# Side-chain replacements in a nanobody directed at a Nocardia DUF6924 protein

The starting design is a 119-residue nanobody (VHH) modelled against a DUF6924 domain-containing protein from Nocardia, of which the sequence below may represent one domain. All structures and binding effects described here come from computation rather than measurement.

Target sequence: MLDTVYDDTPLIRTDYSDPARWDMMRRVVTTPNEDECAAYVEFIEDRAYRNLTFDRVLDLVPANFRHRMLIVADAITMNSAELPLLCVDLETDTYGRALRVIAAELHSIENNISIVNMYFSEFIDAADGDEIFRGF

Starting design: EVQLLESGGGEVQPGGSLRLSCAASGFTISDNIMSWYRQAPGKQREWVSVITESGGTNYAESVKGRFTISRDNAKNTLYLQMSSLRAEDTAVYYCAKYEINPLRTDLYWGQGTLVTVKP

Predicted structure:
Amino acid sequence: MLDTVYDDTPLIRTDYSDPARWDMMRRVVTTPNEDECAAYVEFIEDRAYRNLTFDRVLDLVPANFRHRMLIVADAITMNSAELPLLCVDLETDTYGRALRVIAAELHSIENNISIVNMYFSEFIDAADGDEIFRGF
Amino acid sequence: EVQLLESGGGEVQPGGSLRLSCAASGFTISDNIMSWYRQAPGKQREWVSVITESGGTNYAESVKGRFTISRDNAKNTLYLQMSSLRAEDTAVYYCAKYEINPLRTDLYWGQGTLVTVKP
Repeated sequence: MLDTVYDDTPLIRTDYSDPARWDMMRRVVTTPNEDECAAYVEFIEDRAYRNLTFDRVLDLVPANFRHRMLIVADAITMNSAELPLLCVDLETDTYGRALRVIAAELHSIENNISIVNMYFSEFIDAADGDEIFRGF
Repeated sequence: EVQLLESGGGEVQPGGSLRLSCAASGFTISDNIMSWYRQAPGKQREWVSVITESGGTNYAESVKGRFTISRDNAKNTLYLQMSSLRAEDTAVYYCAKYEINPLRTDLYWGQGTLVTVKP
């Protein structure tokens, strides 16, 4: 079970097979881009979360959870060049919808959802034809 | 073919109770993540409650303690027990099934059932 609140948007590690790829993903996510934007995330590394399915990820969300989104770094993230993270919507309009977002663009969805500036559906609508969000 | 048919809506006095049902066909409810959503006139659709395959439940803050999600696997039916109903609970209530693939999740919606809480 997750805590009800973290300092920043929780990012859960569910694939532990490649420490170097994990470190690379963290670097990409936390490094400001040309516009000085970075995602504000709290990395959660608990081996009890290893290889969780989506159903089990939703089971981790406690009552009174304070965050509008949850981020998962899973095997697909680690095994893809663009490090596509699974972003899970916890807002009221599409609770439990999820979208792959490349690590370099995580700041876009994380910043805008955290400050209630955009709906999750706007990112879904802007995803590429392969259903991965790579920016607007 | 996946189908979801909501029923049990109607008019109720404030403080009253209703039980909504969602009969499912084309899939097994207990093998899926299921939710209730609602849409009040002039507002966006909002999540009410979820039940996961393992039976874990969660609720929107506005309904917590008043609504209970459940399922009957023998009848392949999802329920929402609503109590202590308020005017702001007036909405069309929708049953939803999650469609999960490696790149995204989506929702399949029923037709909805209207709940009206009268003064």

Numbering is sequential along each chain and follows no antibody scheme. Residues belong to the binder unless assigned to the target.

CDR1 and CDR2 meet a target helix, with I33 resting against target F54, D55 and L58, and T52 and S54 hydrogen bonding to target D59. Framework residues Y37 and W47, together with Y98 of CDR3, engage the target loop from T92 to Y95. Further along, CDR3 follows the target strand from G96 to R100, forming backbone hydrogen bonds, while R104 and D106 make salt bridges with target E131 and R97, respectively. Each design is built on and compared with the baseline, the best design up to that point.

## The helix face and the Y95 loop of the target

Should T52N/E53F/L107T be introduced, recognition of the target is predicted to deteriorate sharply. In the baseline, T52 hydrogen bonds to target D59, E53 lies against target D55, and L107 in CDR3 leans on target R97. The variant cannot be placed reliably on the target, so its contacts are unknown and no single replacement can be blamed.

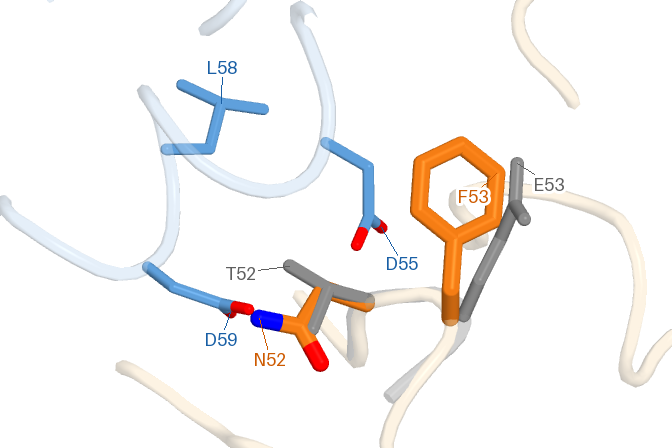
T52N/E53F overlaid on the baseline pose near target D55, L58 and D59, with old side chains gray, new ones orange and target residues blue. These views use one predicted model apiece and draw its polar contacts as dashes; a bond that most other predictions lack is treated as absent in the text.

For Y98R, the prediction is greatly reduced binding. The tyrosine lies against target Y95 and G96 and hydrogen bonds to the backbone of the former, whereas the arginine design has no dependable pose. Losing the aromatic ring and bringing a positive charge near target R97 are both plausible causes.

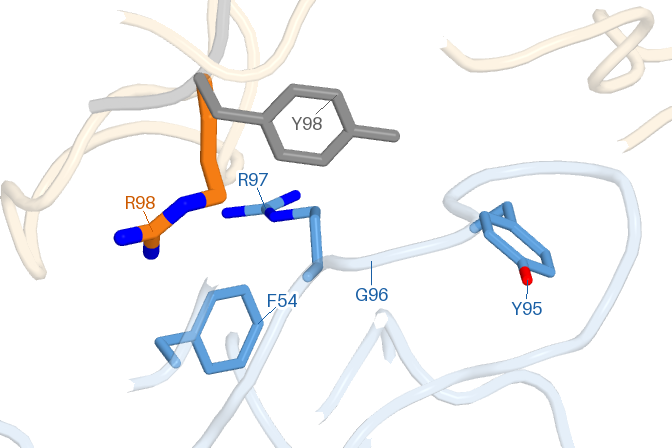
Y98R overlaid on the baseline pose near target Y95, G96 and R97.

The T52N mutant is expected to bind far less avidly than the baseline. This CDR2 replacement alone leaves the binding mode unresolved. Asparagine can donate hydrogen bonds, so the result suggests that target D59 needs the particular reach and shape of threonine as well as a polar partner.

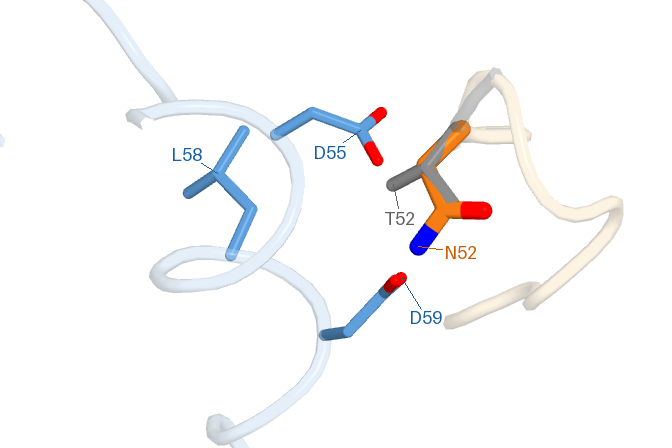
T52N overlaid on the baseline pose near target D55, L58 and D59.

If I33M is made, predicted binding is comparable to that of the baseline. Methionine keeps the hydrophobic contacts with target F54 and L58 but loses the one with target D55, and framework K64 gives up a hydrogen bond to target N64. A flexible nonpolar side chain apparently covers this patch adequately. The starting design remains the baseline.

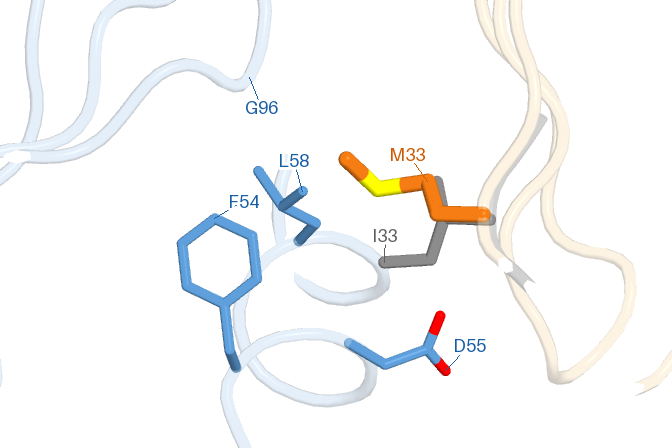
I33M beside target F54, D55 and L58.

## The CDR3 strand pairing and the neighboring loops

Predicted engagement of the target by the E53T/R104K/T105V variant intensifies greatly. E53 holds a negative charge close to target D55, whereas T53 keeps the backbone hydrogen bond to that residue and adds side-chain bonds to target D55 and R56. K104 preserves the salt bridge with target E131 without the close approach of R104 to the like-charged target R97. V105 gives up the hydroxyl bonds to the backbone of target G96 and A98, but still touches target F54 and pairs its backbone with target A98.

Relief of charge repulsion and a better nonpolar match may both contribute, although their effects are not separated. This design becomes the baseline.

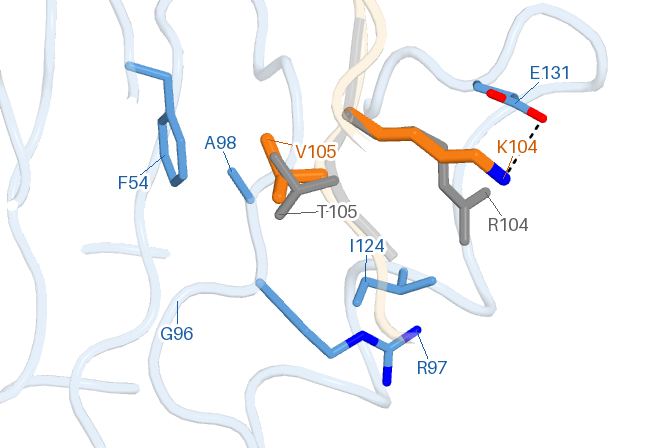
T105V and R104K among target F54, R97, A98 and E131.

If T53I/L103P/K104I were made, predicted binding would be severely compromised. I53 loses the side-chain hydrogen bonds to target D55 and R56, and I104 touches target L99 and E131 without a salt bridge. P103 retains the backbone bond to target R100, but the adjacent P102 loses its own. Consecutive prolines may distort the loop, though the lost polar contacts could also matter.

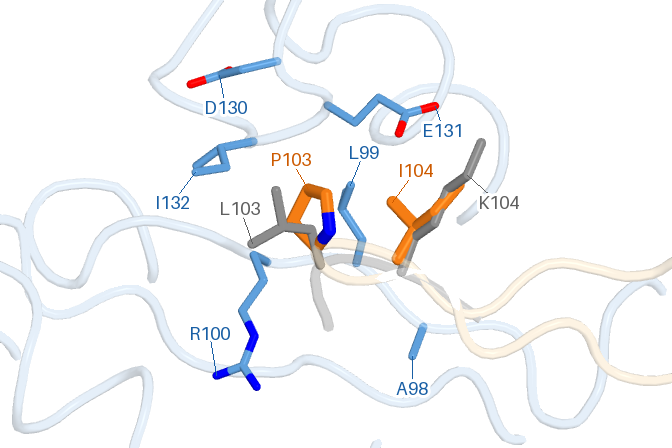
L103P and K104I beside target L99, R100, E131 and I132.

Should I29V be made, recognition of the target is predicted to continue essentially unaltered. Neither side chain makes a persistent target contact from this CDR1 position, which probably explains why removing one carbon matters so little. The baseline keeps I29.

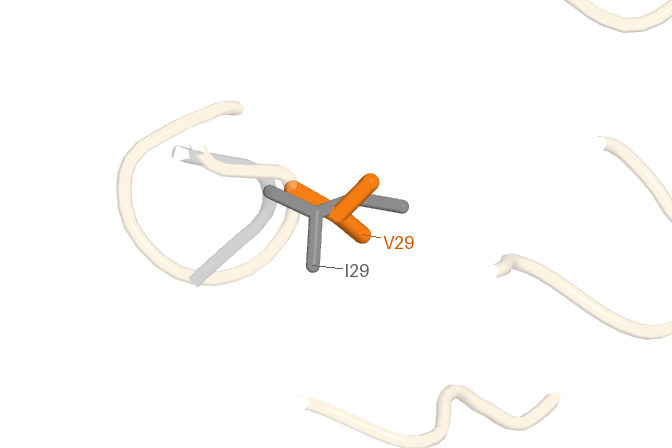
I29V, with no target residue close enough to be drawn.

For I33V/V105I/D106T, the computed outcome is much weaker binding. The shorter V33 no longer reaches target F54 or L58, and T106 only grazes target R97, with which D106 forms a salt bridge. I105 has the same partners as valine. The loss of hydrophobic cover and charge pairing offers a likely explanation, but a cost from the larger I105 cannot be excluded.

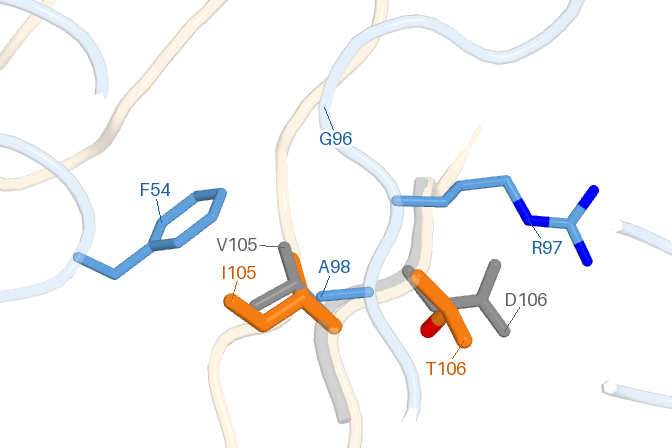
V105I and D106T beside target F54, R97 and A98.

The S54E/P102L/V105I mutant is expected to bind much less avidly than the baseline. E54 loses the serine hydrogen bond to target D59 and, although it meets target R56, brings a negative charge close to target D55. L102 lacks the backbone bond that proline makes to target R100, while I105 again keeps its partners. Elsewhere, I100 leaves target F54 and Y37 gains contact with target D93. The penalty may therefore arise at both helix and strand.

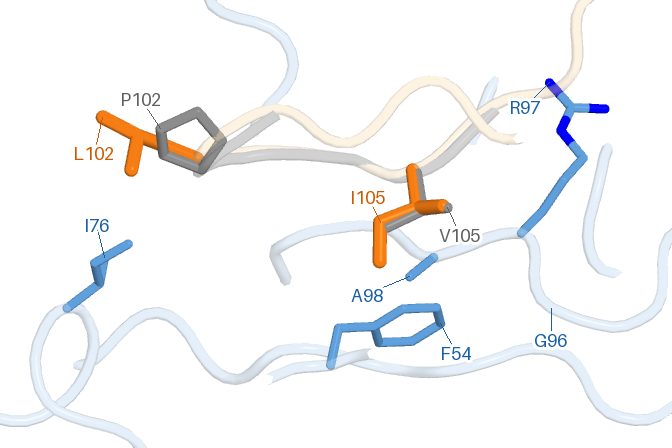
V105I and P102L with target F54, I76 and A98.

## The acidic target residues D59 and E131

If T52V is made, binding is predicted to be poorer. Valine has nearly the shape of threonine and still sits against target D59, but it cannot form the side-chain hydrogen bond. This single replacement points to the hydroxyl as a useful part of the contact.

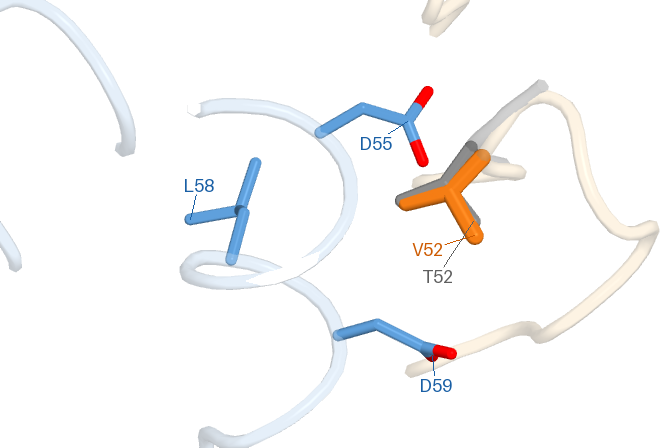
T52V beside target D55, L58 and D59.

Modelled engagement of the target by the K104R variant strengthens. The restored arginine lies against target I124 and E131, whereas lysine contacts only the latter. The lysine salt bridge is not retained, so the gain may come from the broader surface that arginine offers. The result also suggests that the earlier triple replacement owes its advantage to E53T, T105V or both. R104 is carried into the new baseline.

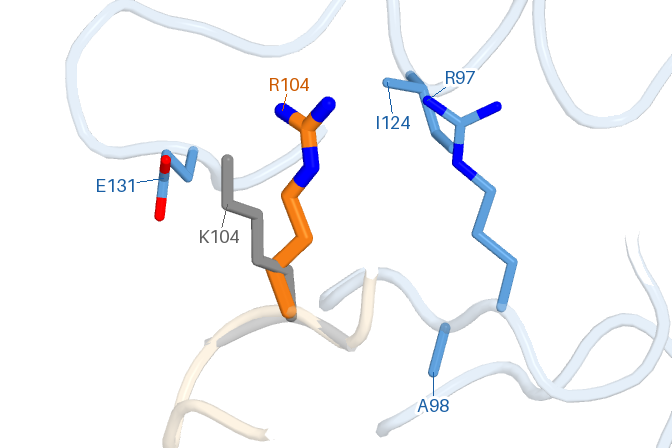
K104R beside target R97, I124 and E131.

If T52R were made, binding would be expected to suffer heavily. Arginine exchanges the hydrogen bond to target D59 for a salt bridge and reaches target L58, while I33 loses its own contact with that leucine. The long side chain seems to disturb the fit along the helix more than its complementary charge can repay.

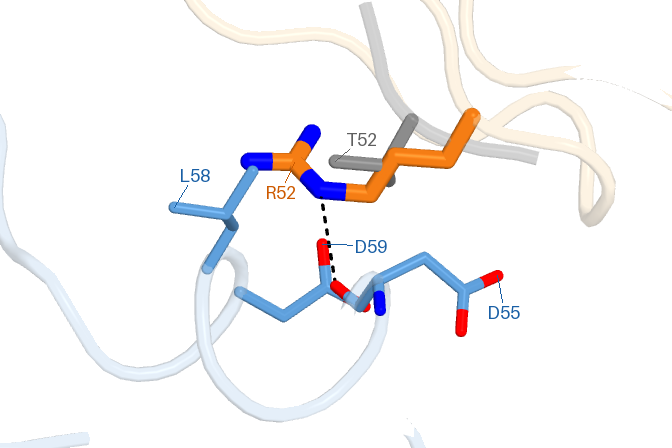
T52R beside target D55, L58 and D59.

## The hydrophobic patch at target F54 and the CDR2 surface

Should Y98F/I100T/L103M be introduced, predicted recognition deteriorates markedly. F98 lacks the hydroxyl that bonds to the backbone of target Y95 and lies against target F54 and G96. T100 scarcely reaches target F54, which isoleucine contacts, while M103 preserves the leucine interactions with target R100 and I132. Added contacts of V50 with target Y95 and V105 with target R97 do not compensate. Positions 98 and 100 are the likelier sources of the loss.

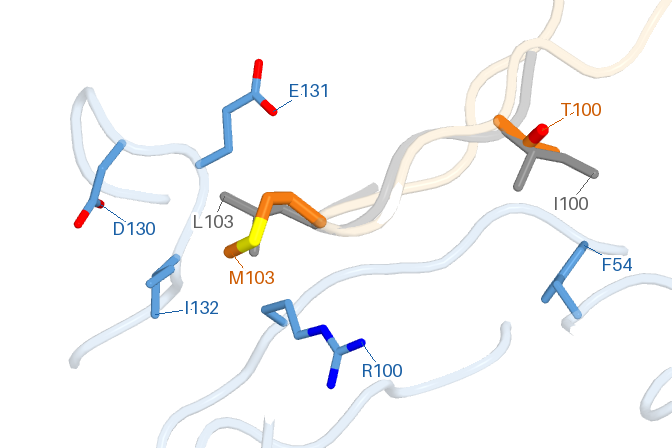
L103M and I100T with target F54, R100 and I132.

For V50A/S54V/G56R, the prediction is a large reduction in binding. In the baseline, S54 hydrogen bonds to target D59, while V50 and G56 make only marginal contact with target Y95 and D59, respectively. No reliable complex emerges for the variant. Removal of the serine hydroxyl or added bulk at the glycine could be responsible, but neither is isolated.

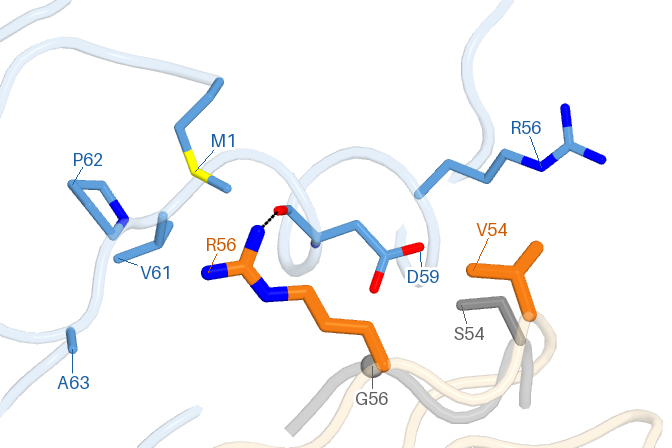
G56R and S54V overlaid on the baseline pose near target R56, D59 and V61.

The I33T/T52V/N58S mutant is predicted to bind far less avidly than the baseline. T33 withdraws from target F54 and L58, V52 touches target D55 and D59 without a hydrogen bond, and S58 loses the asparagine bond to the backbone of target V61. The decline exceeds that of T52V alone on the preceding baseline, suggesting a further cost at position 33, 58 or both.

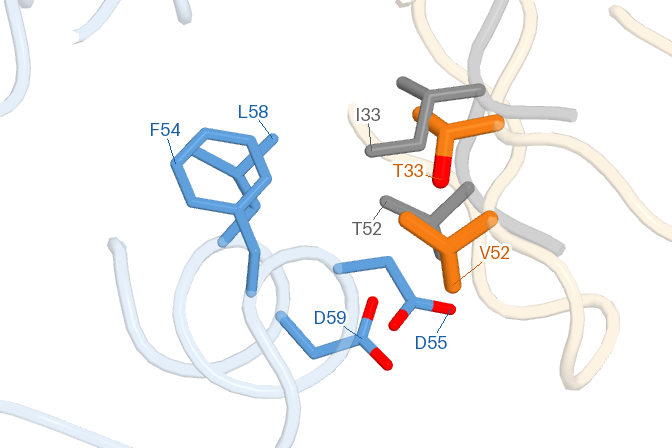
T52V and I33T beside target F54, D55, L58 and D59.

## The flanks at binder positions 53 and 104

If T53R/S54R/R104F is made, computed binding is much poorer. R53 gains a salt bridge with target D55 but loses the backbone and hydroxyl bonds to it. R54 abandons target D59 and approaches the like-charged target R56, and F104 touches target E131 but no longer target I124. Although the effects are not separated, adding positive charge appears to be a poor substitute for short hydrogen bonds on this helix of mixed charge.

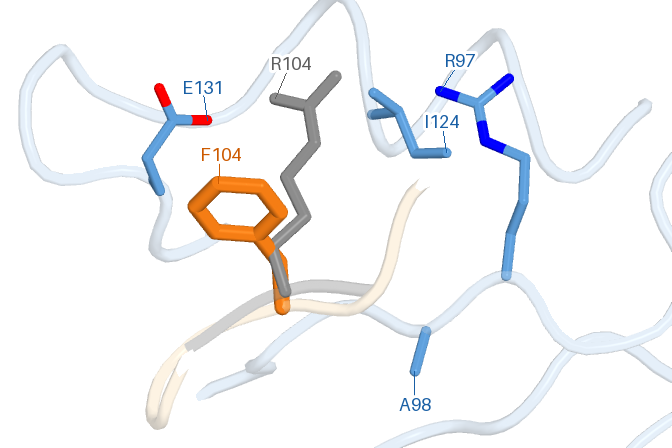
R104F beside target R97, I124 and E131.

Predicted engagement of the target by the D31S/T57I/R104I variant wanes. Positions 31 in CDR1 and 57 in CDR2 have no lasting target contact before or after replacement. I104 only skims target A98, I124 and E131, while S54 gains a hydrogen bond to target R56. Loss of the arginine's reach is the most evident explanation, although indirect effects of the other replacements remain possible.

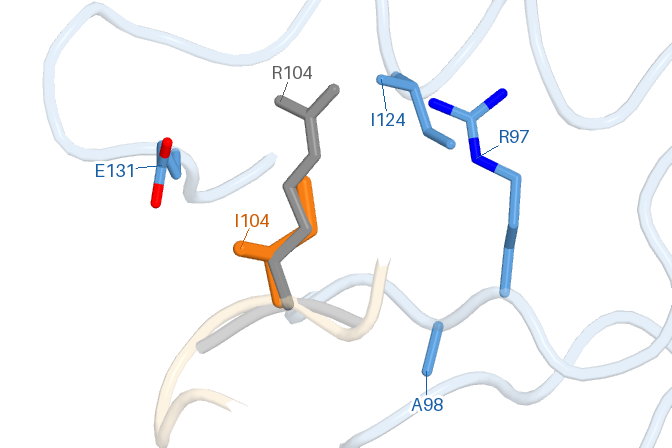
R104I beside target A98, I124 and E131.

If D31S/T53I/N101T were made, binding would be expected to improve. I53 keeps the backbone hydrogen bond and close contact with target D55, despite losing the hydroxyl bond. S31, like the aspartate, makes no steady contact, and T101 in CDR3 brushes target E131, whereas N101 has no regular partner. These contacts do not readily explain the gain, but they indicate that the hydroxyl at position 53 is dispensable here. All three replacements are retained.

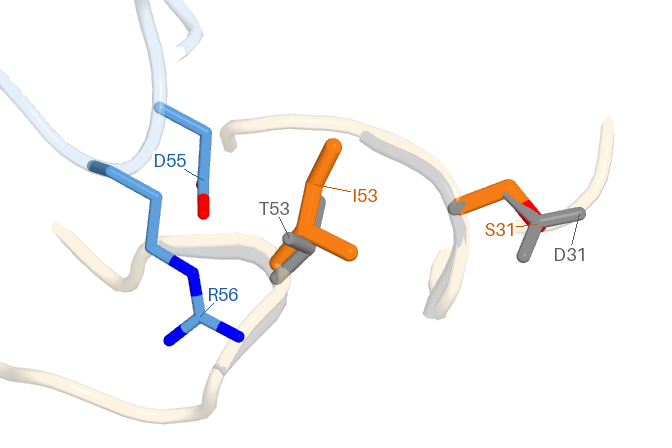
T53I and D31S with target D55 and R56.

## The interface as a whole

This last design is the best overall. It differs from the starting design by D31S/E53I/N101T/T105V, has a confidently modelled interface, and is predicted to bind far better.

Final design: EVQLLESGGGEVQPGGSLRLSCAASGFTISSNIMSWYRQAPGKQREWVSVITISGGTNYAESVKGRFTISRDNAKNTLYLQMSSLRAEDTAVYYCAKYEITPLRVDLYWGQGTLVTVKP

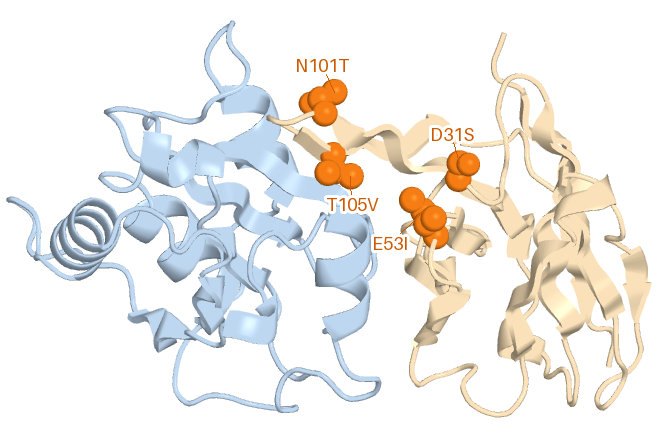
The final complex, with the target pale blue, the binder pale orange and side chains that differ from the start shown as orange spheres.

At the target helix, the predictions favor nonpolar cover beside short hydrogen bond donors. Isoleucine or methionine at position 33 covers target F54 and L58, and I100 and V105 also meet target F54. Threonine at 52 suits target D59 better than valine, asparagine or arginine, each tested alone. Serine at 54 appears useful as well, although it is replaced only in combination. Position 53 accepts neutral, branched threonine or isoleucine, both of which keep the backbone bond to target D55.

Along the target loop and strand, the favored designs keep the framework contacts of Y37 and W47, the Y98 hydrogen bond to target Y95, and the backbone bonds of P102 and L103 to target R100 and of V105 to target A98. They also retain an acid at 106 opposite target R97, and prefer arginine at 104 against target I124 and E131.

The predictions most directly discourage replacing T52 or placing arginine at 98. With less certainty, because the evidence comes from combined replacements, they also disfavor smaller side chains at 33 and 100, charged residues at 53 and 54, isoleucine or phenylalanine at 104, and changes that disturb the CDR3 backbone pairing.